A phenylalanine on a strand, followed in sequence by a glycine and an alanine, marked the binding site on the target, a hemimethylated DNA-binding domain-containing protein from Rhodymeniophycidae. All structures were computed, and every verdict on binding came from a prediction rather than a measurement.

Target sequence, possibly a single domain: MLAVAVADEDYRQAAQLRDAAEQLDAAHPTFALRRRLEAALSRQDFARAAALRDEIDRVNMHAVADRCKPRYPLGLVVVHRRLSYRMVLFGADYRCRAPRATAGQAWGSRRGELQPWYHAAVDERDKSTGDNIVYVAEDDCVPAPPGVQVQHPITRIMFRGLHSQRACPGYSWYVPVGNEEAENMRCVDG

Starting design, a 66-residue minibinder: MKIKLKFESGESIVLKDKESIEKFLDFLKKEFDRLYKDESGISYEDLSDEELLDFFKYIYSIEVVK

This is the structural model for those sequences.
Amino acid sequence: MLAVAVADEDYRQAAQLRDAAEQLDAAHPTFALRRRLEAALSRQDFARAAALRDEIDRVNMHAVADRCKPRYPLGLVVVHRRLSYRMVLFGADYRCRAPRATAGQAWGSRRGELQPWYHAAVDERDKSTGDNIVYVAEDDCVPAPPGVQVQHPITRIMFRGLHSQRACPGYSWYVPVGNEEAENMRCVDG
Amino acid sequence: MKIKLKFESGESIVLKDKESIEKFLDFLKKEFDRLYKDESGISYEDLSDEELLDFFKYIYSIEVVK
């Protein structure tokens, strides 16, 4: 039973470690930890292997969080750098969570998978199909000028309206519903 | 009930009222059919609201708060 639980954790962590290691290993002390992990696995010392994976995860997550802190708030209106779509950001991750094959469009960005990635709704005028929810790299997001609106149902589901520009001058920004940090913000109809 | 979308950034969106929750569920139904109906043969009509929310739980970081 304990060995089965460790094996399940090992599988999940091995996949995550491969993705992170590919992007972070150049200047990082994980090389020694990975050799020790390989040695522990070859000896079937699963308790030690689990401890080593936890340490590798801690080191990698610290490095990822430092490099991949999202620059843009929820509700920011951006234009896609290459496709020129108007979009509103409604979710943010520290790194790409999509499978590598699904993230193929993202490989045109300079930082690839190890940067913040956003869930975004594309303006129906720019992408009129039902395929207007996208997952975009931070490198492909360019903040839109003030007053730019996005026509999408999400702006009325997840947001109260377009910000009056007092809290974020120079940008166009929708105020999220139920966000404690946005409670004082005034809105115009967006 | 409430539906909370809490992202790795620490920011969140919280849907509290019935109308907002119904509109969000309608949005998820359309997304499910768009993404999976042709490939799987399964429609949102084959899912309860709870199953639908659970399907999108990790994509949109959904938490249902009762």

That phenylalanine, target F90, met binder F7 from strand 1 and Y60 from helix 2. The binder loop carrying E8 ran along target A92, D93 and Y94, while binder strand 2 and helix 1 covered the nonpolar target residues L74, I154, I157 and M158. The starting design served as the current lead until a variant outranked it.

Once E8K+F27Y was introduced, the binder was predicted to grip the target more loosely than the current lead. Binder E8 had hydrogen-bonded to target A92 and Y94, and F27 had rested against target I133 and I154. Lysine might have complemented target D93, while tyrosine added a hydroxyl to a nonpolar contact, but the variant could not be placed reliably and neither effect could be assessed.

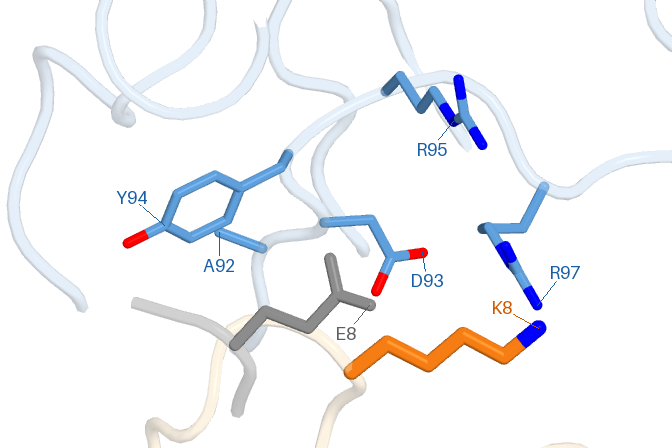
E8K near target A92, D93, Y94 and R97, with the old side chain in gray, the new one in orange and target residues in blue. Throughout, dashed lines are the polar contacts of just the one model drawn; some don't hold up in repeat predictions, and the text doesn't count them.

The L5N+L15A variant was expected to show weaker binding than the current lead. Binder L5 had only grazed target M158, whereas L15 had lain against target I157. No dependable complex emerged, plausibly because both mutations removed hydrophobic bulk from the binder's strands.

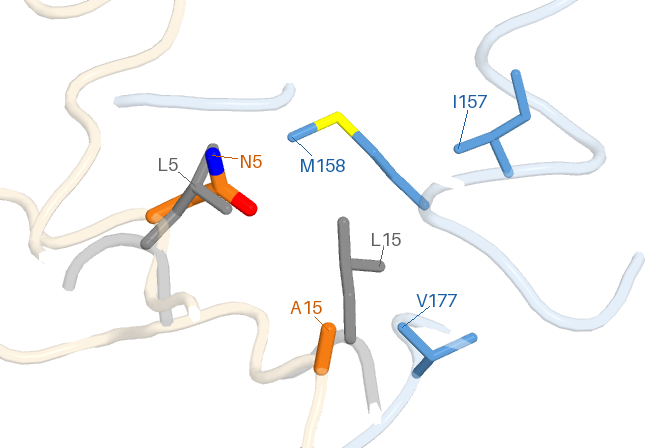
L5N+L15A with target I157, M158 and V177.

I13S+F24I was predicted to bind less tightly than the current lead. Binder I13 had contacted target L74 and M158, and F24 had covered target I157 and M158. The new binding mode was uncertain, but a small polar serine and a shorter isoleucine probably covered this greasy patch less well.

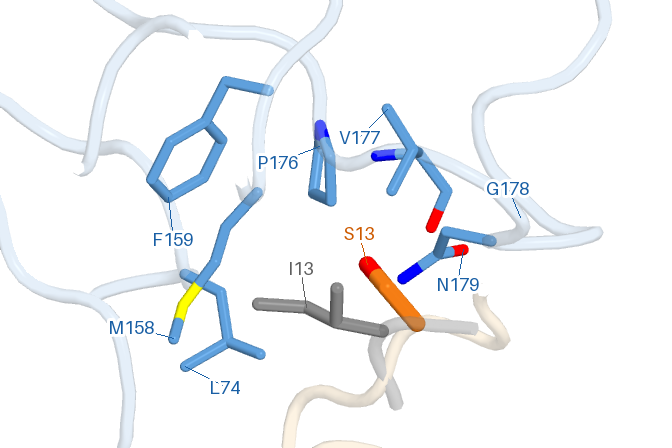
I13S, overlaid on the earlier pose, with target L74, M158 and F159.

E8R+E31S seemed to hurt predicted binding. It put a long cation in the binder loop beside target D93 and shortened binder E31, which had touched target I133. With no trustworthy pose, the loss could not be assigned to either mutation.

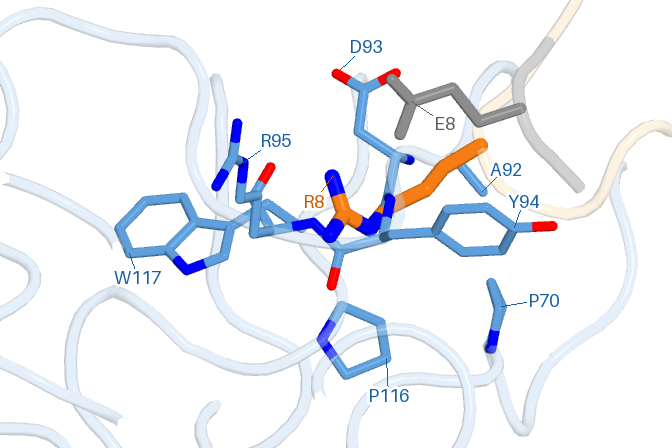
E8R, overlaid on the earlier pose, with target A92, D93 and Y94.

The model suggested that L15I+F24I left affinity lower than before. Both binder positions had contacted target I157, and both stayed hydrophobic. The variant's placement was unresolved, but the result hinted that side-chain shape mattered here as well as hydrophobicity.

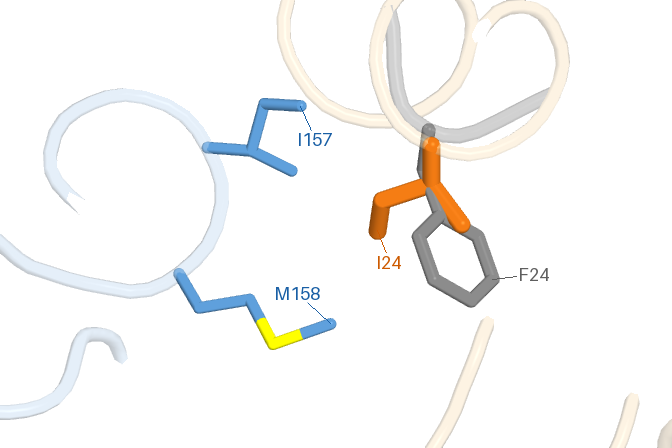
F24I, overlaid on the earlier pose, with target I157 and M158.

With E8D+E11T in place, the modelled grip was about as tight as that of the current lead. Binder D8 lost the hydrogen bonds to target A92 and Y94 but formed a salt bridge with target R97, and binder S9 picked up a bond to the A92 backbone. On strand 2, T11 kept contact with target L74 while giving up the hydrogen bond E11 had made to its backbone. Gains and losses apparently cancelled, and the variant was not carried forward.

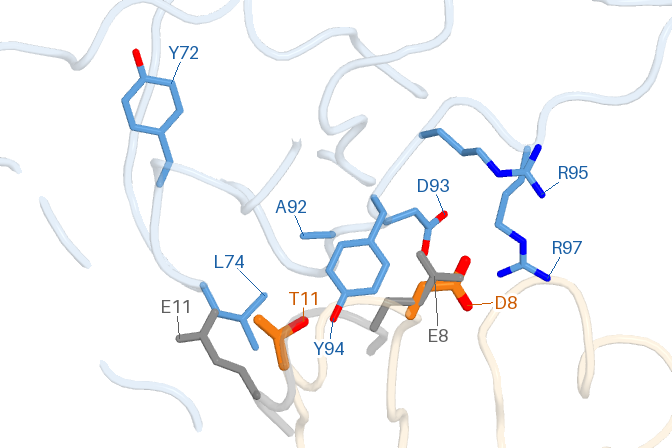
E8D+E11T with target L74, A92, D93, Y94 and R97.

Weaker binding than the current lead was predicted for E8Q+S61R. Glutamine removed the binder's negative charge next to target D93, but arginine brought a positive one to a binder loop position that had brushed target R97. Repulsion there was possible, although no reliable structure was available to show it.

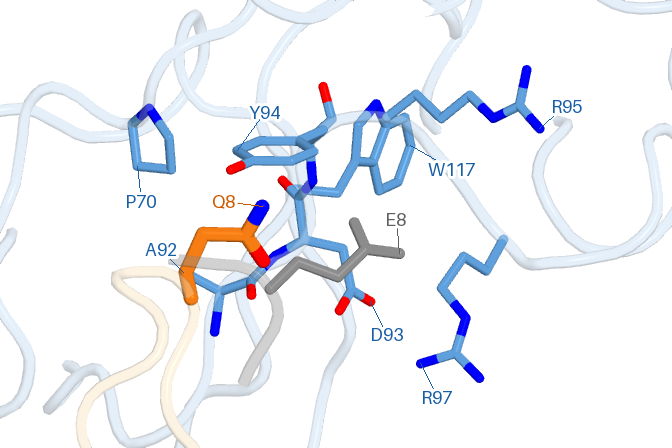
E8Q, overlaid on the earlier pose, with target D93, Y94 and R97.

The F7K+E8R variant was expected to bind less tightly than the current lead. Binder F7 had nestled against target L74, F90 and G91, an uncharged surface poorly suited to lysine. That mismatch was a plausible cause, but the neighboring arginine could also have contributed, and the complex was too uncertain to separate them.

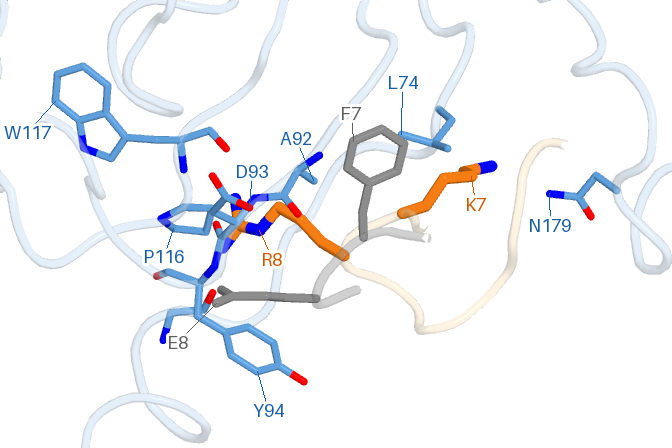
F7K+E8R, overlaid on the earlier pose, with target L74, A92, D93 and Y94.

In the predictions, E8K+E11D appeared to impair binding. Binder E8 and E11 had reached the backbones of target Y94 and L74, respectively, and the mutations reversed the charge of one and shortened the other. No credible pose was obtained, so the fate of those hydrogen bonds was unknown.

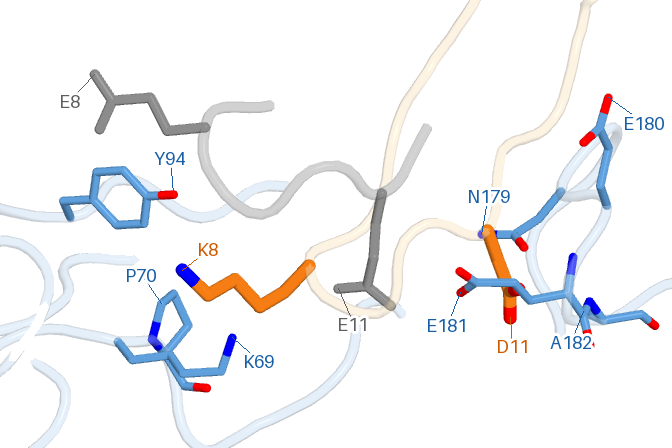
E8K+E11D, overlaid on the earlier pose, with target K69, P70 and Y94.

Computed affinity was lower than before with F7Y+I13V. Binder F7 and I13 had both leaned on target L74, and the mutations added a hydroxyl to the first and removed a methyl group from the second. These modest changes left the binder without a well-defined position, and the contacts did not explain why.

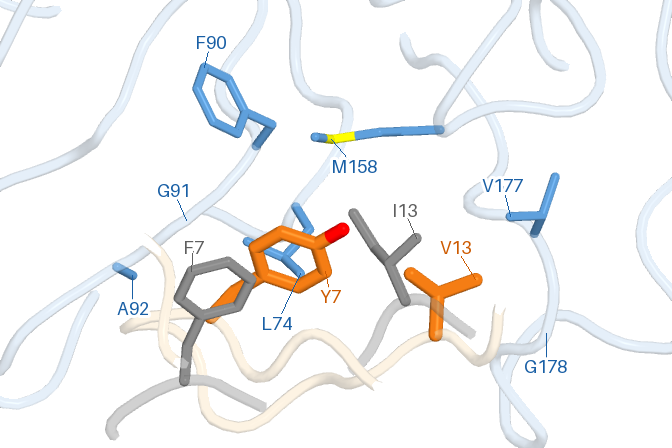
F7Y+I13V, overlaid on the earlier pose, with target L74, F90, G91 and M158.

Once S9M+V14H was made, the predicted grip was looser than that of the current lead. Binder S9 had lightly touched target P70 and A92, and V14 had paired its backbone with target V177 beside G178. Either larger side chain might have disturbed these close approaches, though the resulting geometry was unclear.

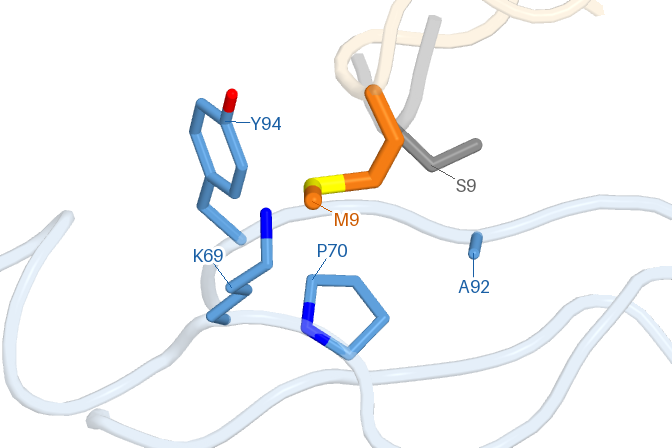
S9M, overlaid on the earlier pose, with target P70, A92 and Y94.

The V14I+K23Q variant showed weaker modelled binding than the current lead. Isoleucine slightly enlarged the binder residue facing target V177 and G178, while glutamine replaced a helix 1 lysine that had lain against target I157. The variant did not dock convincingly, and the old contacts offered no clear reason.

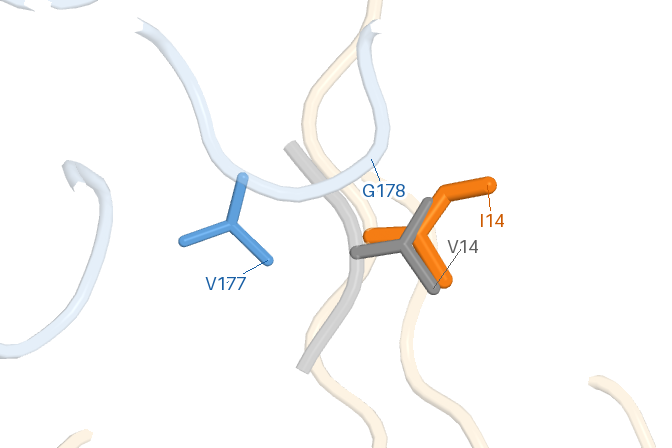
V14I with target V177 and G178.

E8R+R34Y was predicted to bind less tightly than the current lead. Tyrosine could not reproduce the salt bridge between binder R34 and target D131, and no dependable pose was found. Arginine at binder position 8 had now fared poorly with three different partner mutations, which cast suspicion on it without isolating it.

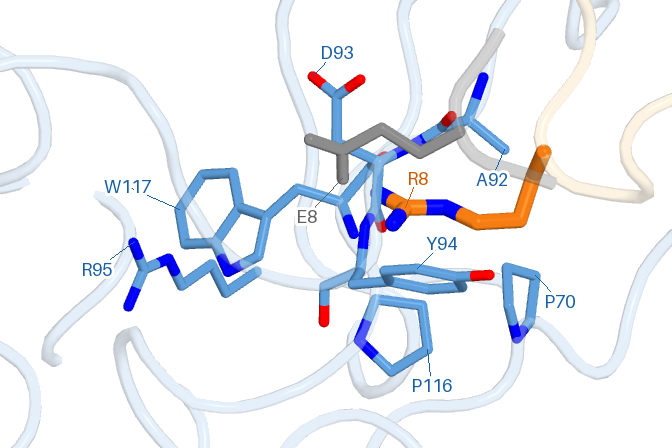
E8R, overlaid on the earlier pose, with target A92, D93 and Y94.

L5A+V14L seemed detrimental to computed binding. Alanine trimmed binder strand 1 near target M158, and leucine replaced a β-branched valine whose backbone had bonded to target V177. The interface could not be resolved, and poorer support for the binder's own sheet was one possible explanation.

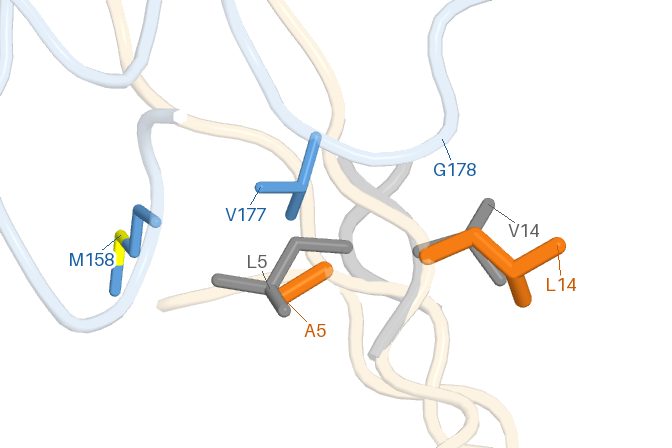
L5A+V14L, overlaid on the earlier pose, with target M158, V177 and G178.

The model suggested that F7W+E11T left affinity higher than before. Binder W7 retained contact with target F90 and G91, exchanged target L74 for H119, and hydrogen-bonded to the F90 backbone, as an indole NH can and a phenyl ring cannot. Binder T11 stayed against target L74 without the former hydrogen bond, E8 gained a salt bridge to target R97, and helix 1 lost some contact with target I133 and I157. Because E11T had earlier been part of a neutral pair, tryptophan was the likelier contributor, although it was not tested alone. This variant became the current lead.

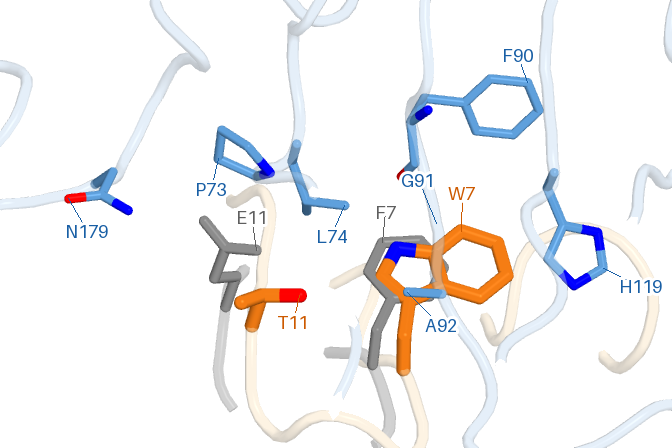
F7W+E11T with target L74, F90, G91 and H119.

With L5M+I59R added, the binder was predicted to grip more tightly than the current lead. Binder M5 touched target M158, as the leucine had in that lead. On helix 2, I59 had only skimmed target H119, whereas R59 formed a salt bridge with target D131 and lay against target I133. Binder L15 also gained contact with target V177. The new charge pair offered the most direct explanation, though the mutations were not separated, and both were carried forward.

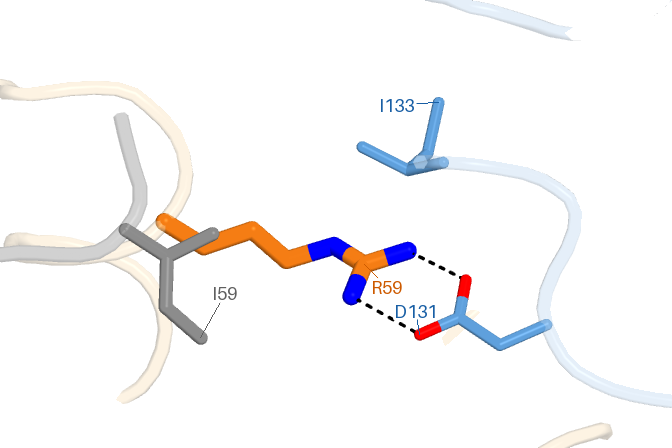
I59R with target D131 and I133.

The E8D+S9L variant was expected to show weaker binding than the current lead. Binder D8 formed a salt bridge with target R97 and a backbone bond with target A92, but remained close to the like charge of target D93. Binder L9 touched target H62 and Y94 while losing the serine's hydrogen bonds to A92 and its contact with target P70. Since E8D had been tolerated in another pairing, the loss of the small polar residue at position 9 was the more probable cause.

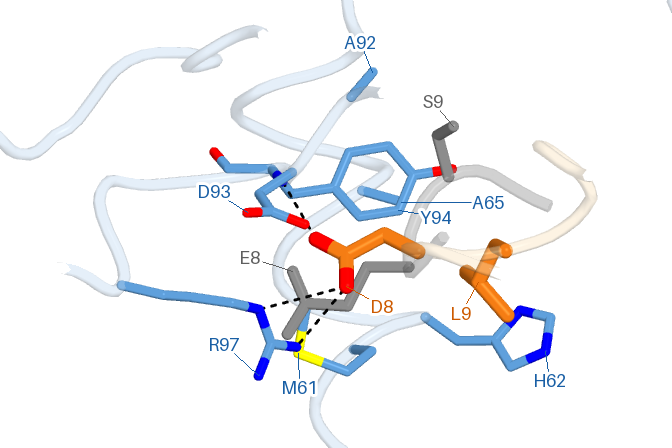
E8D+S9L with target H62, A92, D93, Y94 and R97.

E8S+R34K was predicted to bind more tightly than the current lead. Binder S8 preserved the glutamate's bonds to target D93 and the Y94 backbone, and replaced the like-charge encounter with D93 by a further hydrogen bond. Binder K34 bonded to the backbone of target G130, just as R34 had in the current lead. Binder I13 gained contact with target F90 and F159, while V14 and L15 lost theirs with target V177. Relief of repulsion at D93 plausibly drove the gain, although a contribution from the lysine could not be excluded. Both mutations were kept.

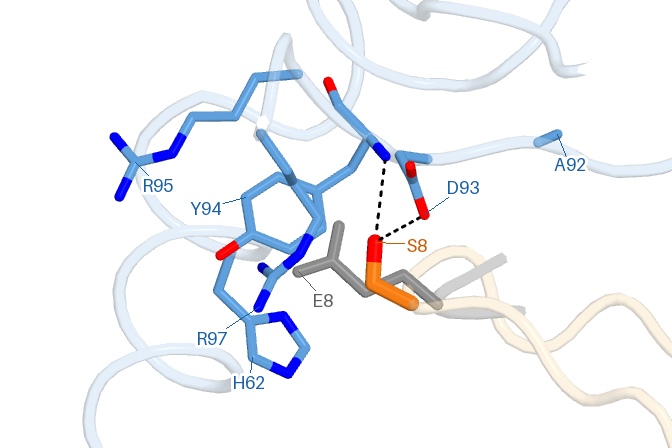
E8S with target A92, D93, Y94 and R97.

The best design overall carried L5M+F7W+E8S+E11T+R34K+I59R. It ranked far above the starting design, and its interface was predicted with confidence.

Final sequence: MKIKMKWSSGTSIVLKDKESIEKFLDFLKKEFDKLYKDESGISYEDLSDEELLDFFKYRYSIEVVK

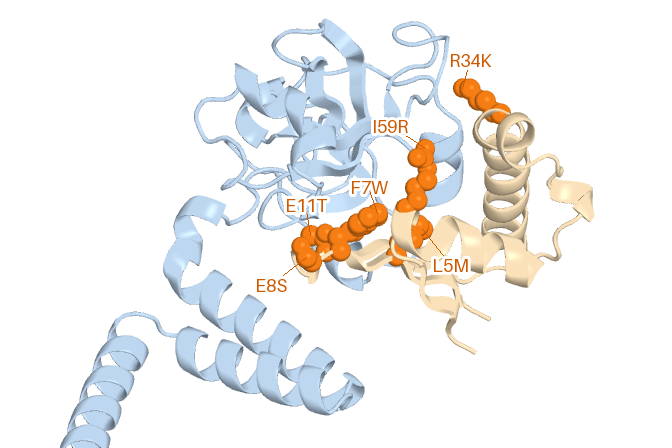
The whole final complex, with the target in pale blue, the binder in pale orange and side chains that differ from the start as orange spheres.

For this target, the predictions favored tryptophan at binder position 7, covering target F90, G91 and H119 and donating a hydrogen bond to the F90 backbone. They favored small hydroxyl-bearing residues at binder positions 8 and 9, bonding along target A92, D93 and Y94, and arginine at position 59, pairing with target D131. The nonpolar surface formed by target L74, I154, I157, M158 and F159 was best served by hydrophobic side chains at binder M5, I13, L15, F24 and F27. Threonine sufficed at binder position 11, and either lysine or arginine at 34 reached the target G130 backbone.

The predictions disfavored variants with lysine, arginine or glutamine at binder position 8, lysine or tyrosine at 7, bulky residues at 9, replacements for V14, or smaller or more polar residues over the hydrophobic patch. Because every mutation was tested as part of a pair, these preferences remained inferences about individual positions.